Engineer: The target is a bacterial protein containing a polymerase nucleotidyl transferase domain.

Its sequence: MKDKNEIITFLKAHKEEMQKKYGLRKIGVFGSYVRGDAKKDSDIDIAVEMNEEHIFRNFFALEQYLRENLKTNVDLGIESSIKPYVKKHILEEIIYV

The starting minibinder, 63 residues long: SVKEIIKKILEIAKALGDPATIKMMEELDKEPEDSYTDEDIEWLKRLHKKMERRLRRWRRRYR

Predicted structure:
Amino acid sequence: MKDKNEIITFLKAHKEEMQKKYGLRKIGVFGSYVRGDAKKDSDIDIAVEMNEEHIFRNFFALEQYLRENLKTNVDLGIESSIKPYVKKHILEEIIYV
Amino acid sequence: SVKEIIKKILEIAKALGDPATIKMMEELDKEPEDSYTDEDIEWLKRLHKKMERRLRRWRRRYR
């Protein structure tokens, strides 16, 4: 099972690639993997901002890329679409790379 | 049909207040019916199930 630091190291190392290939603008990790209470079946919670051009195709491709490279299911969400009451809790723990 | 799945996802996204999903589905809905790949269909089916789970959790919370 990957830990928080391994996930962050991967995201940092590949951020430029994701920006160029998928229109990534911002990316952060939150949830159980950041809190340290992830179980082996837990999804990695990732929040992103993305360019609006071809957003469906880029979002789909980015989710698949992350899942394949992190070898764990990823729950990818667009930060600006997260409801305010949920977003407050996410912002307290999110680690941007 | 693919367009039916898109419409179902749109209804759920509007109920949940998810503007990014609304935008994604509206952009995808503009494509011709015959342009959707098998990969698109499979991804949409997974998204639809995820959105249904989110909606059910929301409704149970306010019973």

What is the site like?

Analyst: It is largely helical, with hydrophobic residues such as Ile55, Phe56, Phe59, Phe60 and Tyr85 among charged ones. All structures and outcomes here are computed, not measured.

Engineer: The first trial is K14L. Which binds more strongly, the variant or the start?

Analyst: Neither; they look equivalent in the prediction. Helix 1 loses a positive charge, but neither design docks reliably. The start remains the current lead.

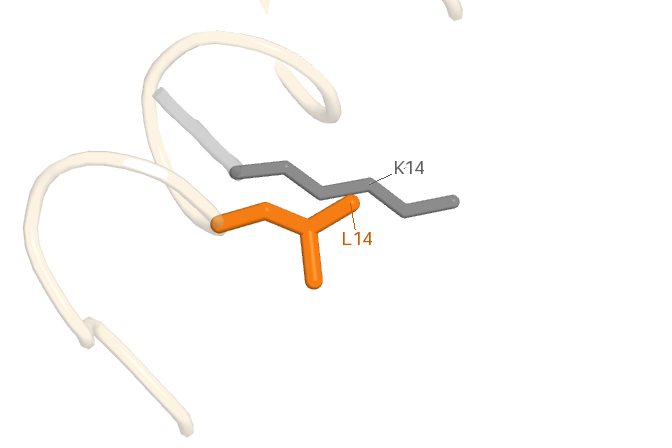
K14L, old side chain gray and new orange, with no target residue (blue in other close-ups) near enough to draw. Throughout, dashed lines are the polar contacts of just the one model drawn; the text counts only contacts that most of the models share.

Engineer: How does M25Q/W43F bind compared with the current lead?

Analyst: More weakly, by prediction. Helix 2 gains a polar side chain and helix 3 a smaller aromatic ring. With no dependable pose, contacts cannot explain the loss.

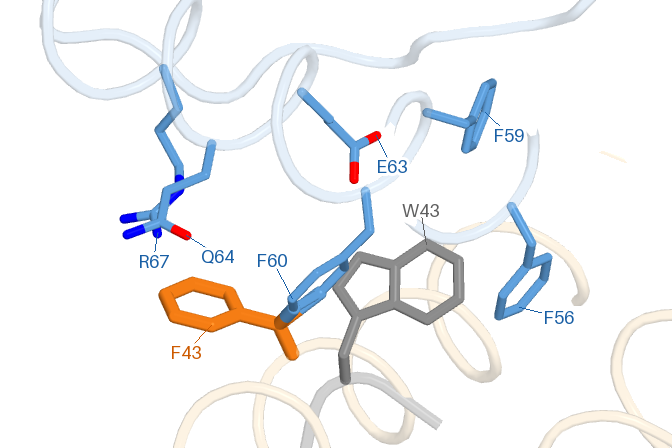
W43F with target residues including Phe56, Phe59, Phe60 and Glu63.

Engineer: Does R46D compromise recognition of the target?

Analyst: Yes, predicted recognition suffers. This reverses a charge on helix 3, but the binder's placement is still uncertain, and so is the cause.

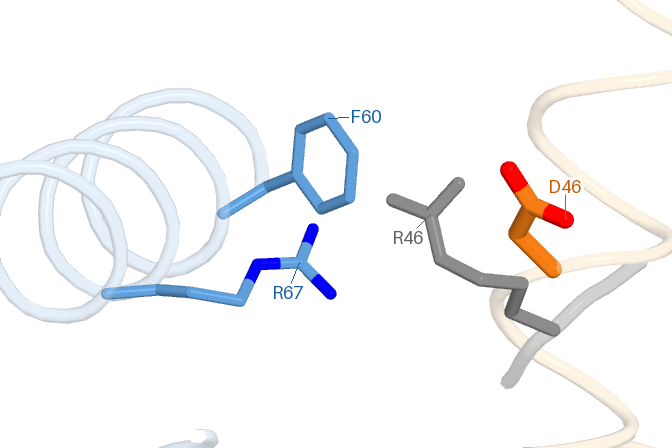
R46D with target Phe60 and Arg67.

Engineer: Does D40S leave binding unchanged?

Analyst: No, computed binding goes down. Helix 3 trades a carboxylate for a hydroxyl, again without a trustworthy interface to interpret.

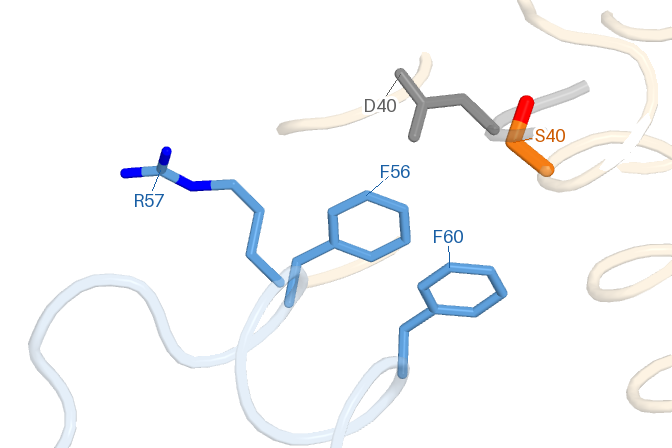
D40S with target Phe56, Arg57 and Phe60.

Engineer: What is your best estimate for K23L/W58E: does it strengthen, weaken or preserve binding?

Analyst: It strengthens it, by this estimate, and both mutations carry forward. A credible pose emerges: Leu23 on binder helix 2 rests against target Glu52 and Ile55, while Glu58 on helix 3 hydrogen-bonds to target Tyr85. Leucine suits a nonpolar neighbour like isoleucine, and a carboxylate suits a tyrosine hydroxyl, so either mutation may contribute.

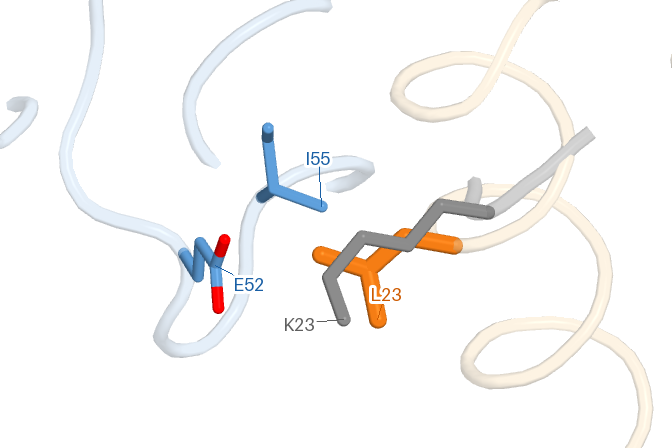
K23L with target Glu52 and Ile55.

Engineer: L16F/M25R: good idea or bad idea for binding?

Analyst: Bad idea; predicted binding drops sharply, and the pose becomes unreliable. Binder Leu16 had a backbone hydrogen bond to target Lys83, and Met25 lay against target Phe56. A charge may suit that nonpolar contact poorly, though the bulkier Phe16 could also interfere.

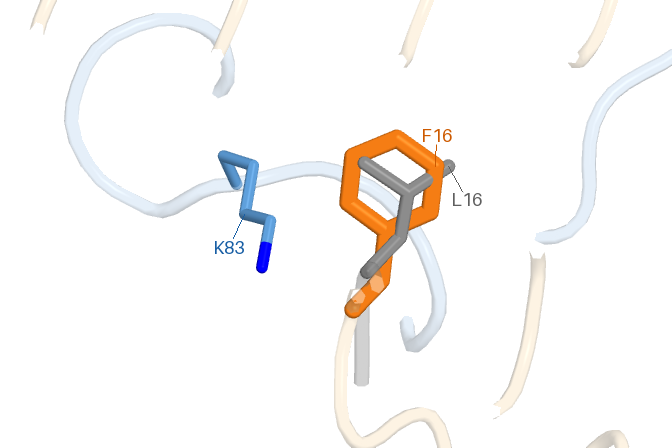
L16F, laid onto the earlier design's pose, with target Lys83.

Engineer: Rank E31V/E58D against the current lead.

Analyst: The lead is predicted to bind far more strongly, and the variant has no clear placement. Valine cannot keep binder Glu31's salt bridge to target Arg57, and aspartate, one carbon shorter than Glu58, may not reach target Tyr85.

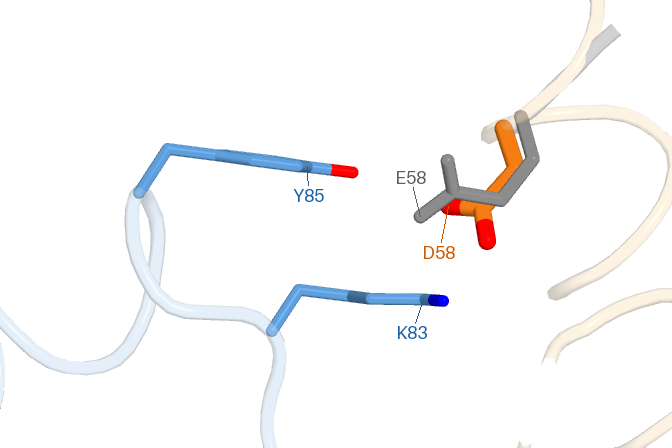
E58D, laid onto the earlier design's pose, with target Lys83 and Tyr85.

Engineer: Describe how M24I/R61K binds relative to the lead.

Analyst: Much more weakly, as modelled, with no settled pose. Binder Met24 nestled against target Ile55, Phe56 and Phe59, and Arg61 against target Tyr85. Branched isoleucine may fit less well than flexible methionine, while lysine lacks arginine's flat guanidinium group. The two effects cannot be separated.

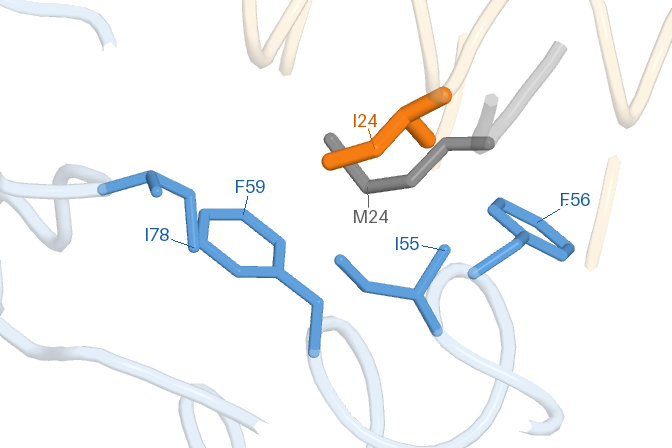
M24I with target Ile55, Phe56, Phe59 and Ile78.

Engineer: Does W43N compromise recognition?

Analyst: No, predicted recognition improves greatly, making this the current lead. Binder Trp43 contacted target Phe56, Phe59 and Phe60 and hydrogen-bonded to Glu63. Asn43 keeps only Phe56 and Phe60, but binder Asp40 and Leu44 now reach Phe56, and binder Arg46 forms a salt bridge with Glu63. Binder Glu31 loses its bridge to target Arg57.

Removing the bulky indole plausibly lets helix 3 settle against the target. Phenylalanine here accompanied a loss, but it is still bulky, and came with M25Q in an earlier design.

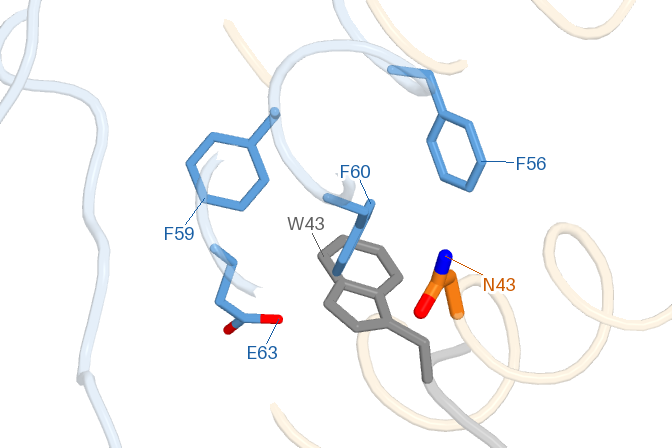
W43N with target Phe56, Phe59, Phe60 and Glu63.

Engineer: Is binding unchanged by L44F/L47M?

Analyst: No, computed binding falls steeply. Binder Phe44 still meets target Phe56, and Met47 presses on target Phe60, which Leu47 only grazed. Elsewhere, binder Glu31 regains target Arg57, Asp40 shifts from Phe56 to Arg57, and Leu23 leaves target Ile55. The new side chains may push the helices out of position.

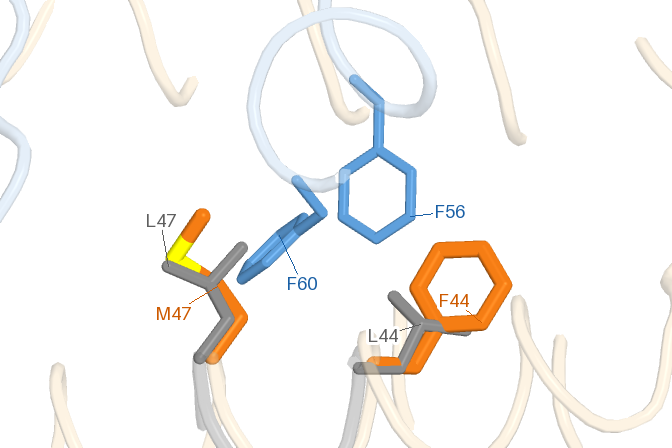
L44F/L47M with target Phe56 and Phe60.

Engineer: Would you expect Y36M/R61Q to strengthen, weaken or preserve binding?

Analyst: Preserve it, by this estimate, so the lead stays. Binder loop residue 36 only brushes target Arg57 either way, and Gln61 gives up Arg61's contact with target Tyr85. Binder Asp40 and Asn43 lose target Phe56, while Glu31 recovers its salt bridge. Arg61 looks dispensable, unless these changes offset one another.

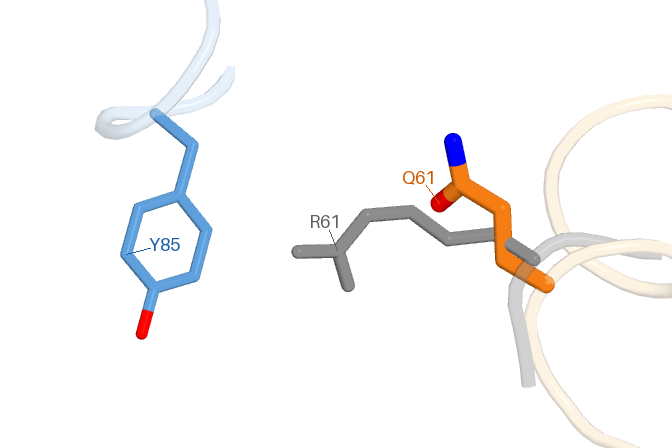
R61Q with target Tyr85.

Engineer: Is D18A/L28Y a good or bad idea for binding?

Analyst: Bad; predicted affinity drops a long way, and docking becomes uncertain. Alanine removes the side chain of binder Asp18, which hydrogen-bonded to target Ser81, and tyrosine may crowd target Phe56 where Leu28 fitted. Either could be responsible.

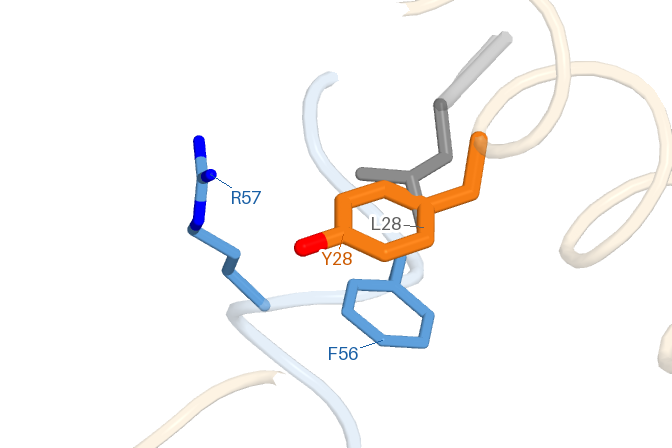
L28Y with target Phe56 and Arg57.

Engineer: Which binds more strongly, T21Y or the current lead?

Analyst: The lead, according to the prediction. On binder helix 2, Tyr21 lies against target Ser81, which threonine hardly reached. Binder Leu47 gains target Phe60, but Leu23 loses target Ile55, suggesting that the large ring displaces helix 2.

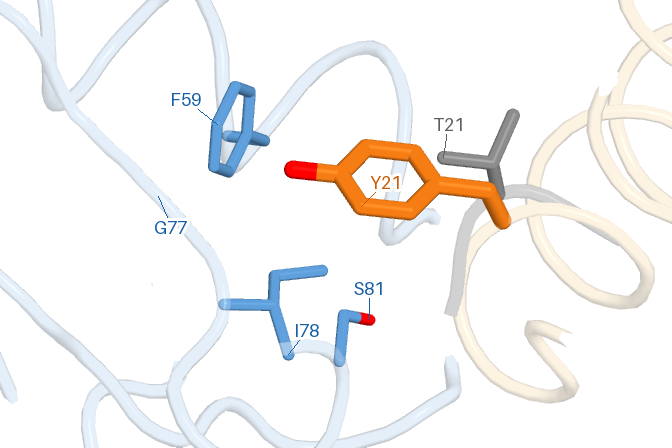
T21Y with target Phe59, Gly77, Ile78 and Ser81.

Engineer: How does P19I/E58L compare with the lead?

Analyst: It is predicted to bind far more weakly. Binder Pro19 skimmed target Ser80 and Ser81, whereas Ile19 makes no lasting contact. Leu58 cannot hydrogen-bond to target Tyr85 and merely brushes Lys83. Binder Arg61 and Leu23 lose their hold on Tyr85 and Ile55, respectively, although Glu31's salt bridge returns. The missing hydrogen bond may matter, as may the loss of proline's rigidity.

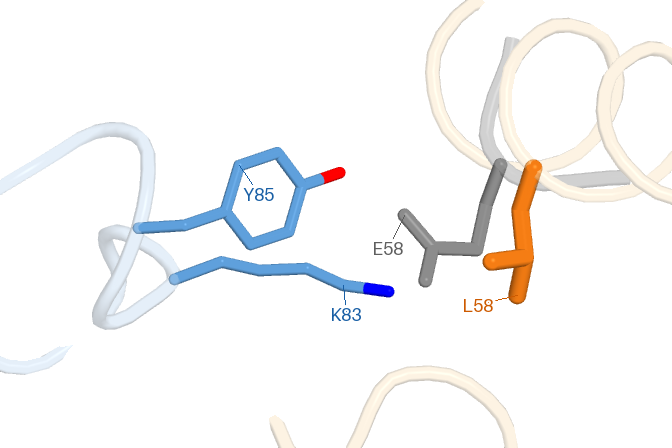
E58L with target Lys83 and Tyr85.

Engineer: Does E27Q/T37S compromise recognition?

Analyst: No, modelled recognition improves, and both mutations join the lead. Binder Glu27 touched target His54 and hydrogen-bonded to the backbone of His54 and Ile55. Gln27 bonds to the backbone of Glu52 and Ile55 instead, and binder Glu31 regains target Arg57. An amide can both donate and accept hydrogen bonds, which may suit this stretch. Binder loop residue 37 has no steady contact either way, though an indirect effect remains possible.

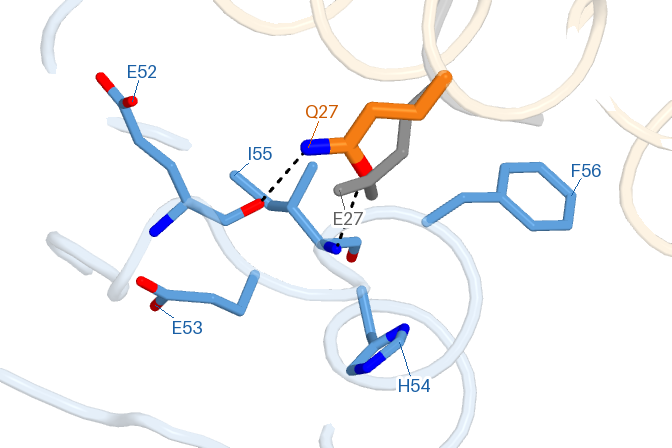
E27Q with target residues Glu52 through Phe56.

Engineer: Does M24L/Q27I leave binding unchanged?

Analyst: No, predicted binding goes down sharply, and no reliable pose remains. Isoleucine's side chain cannot make Gln27's hydrogen bonds to the target backbone. Leucine, like isoleucine before it, may also fit target Ile55, Phe56 and Phe59 less well than Met24, though neither replacement appears alone.

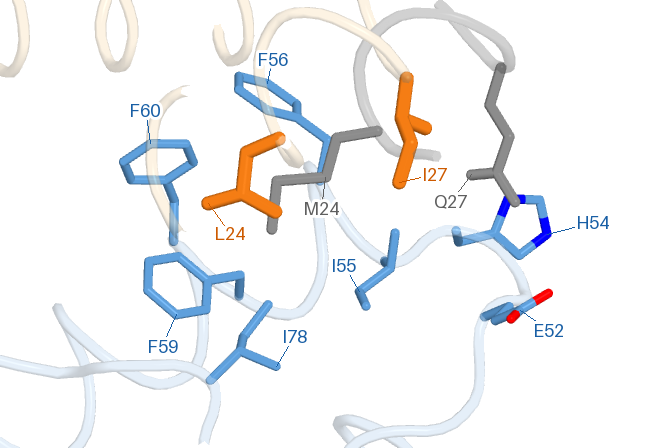
M24L/Q27I with target residues including Glu52, Ile55, Phe56 and Phe59.

Engineer: Which design is best overall?

Analyst: The one carrying K23L/E27Q/T37S/W43N/W58E. It is predicted to bind far better than the start, with a confidently modelled interface.

Its sequence: SVKEIIKKILEIAKALGDPATILMMEQLDKEPEDSYSDEDIENLKRLHKKMERRLRRERRRYR

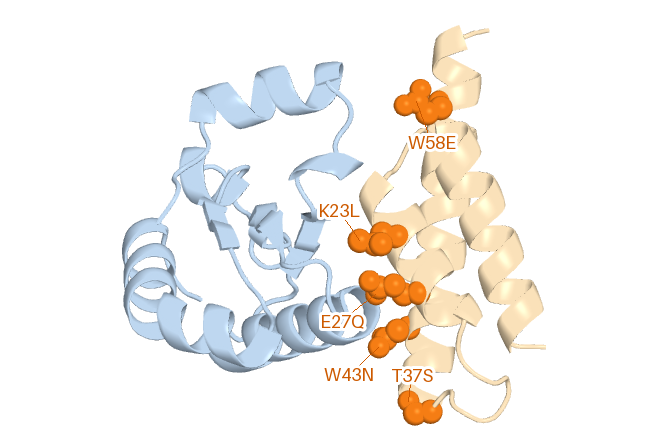
The final complex, target pale blue and binder pale orange, with side chains that differ from the start as orange spheres.

Engineer: What does this target want from a binder?

Analyst: The predictions favor nonaromatic, hydrophobic side chains around target Ile55, Phe56 and Phe59, supplied by binder Leu23, Met24, Met25, Leu28 and Leu44. Beside target Phe56 and Phe60, they prefer compact asparagine to tryptophan at binder position 43, the clearest gain from a single mutation.

Around that patch they favor matched polar partners: binder Gln27 for the target backbone at Glu52 and Ile55, Asp18 for target Ser81, and Glu58 for target Tyr85. Salt bridges join binder Glu31 and Asp40 to target Arg57, Arg46 to target Glu63, and Lys50 to target Asp75.

They disfavor aromatic bulk at binder positions 21, 28 and 44, branching at 24, polar replacements at 25, and removing or shortening those polar partners. Most of these warnings rest on paired mutations, so the part each position plays is an inference.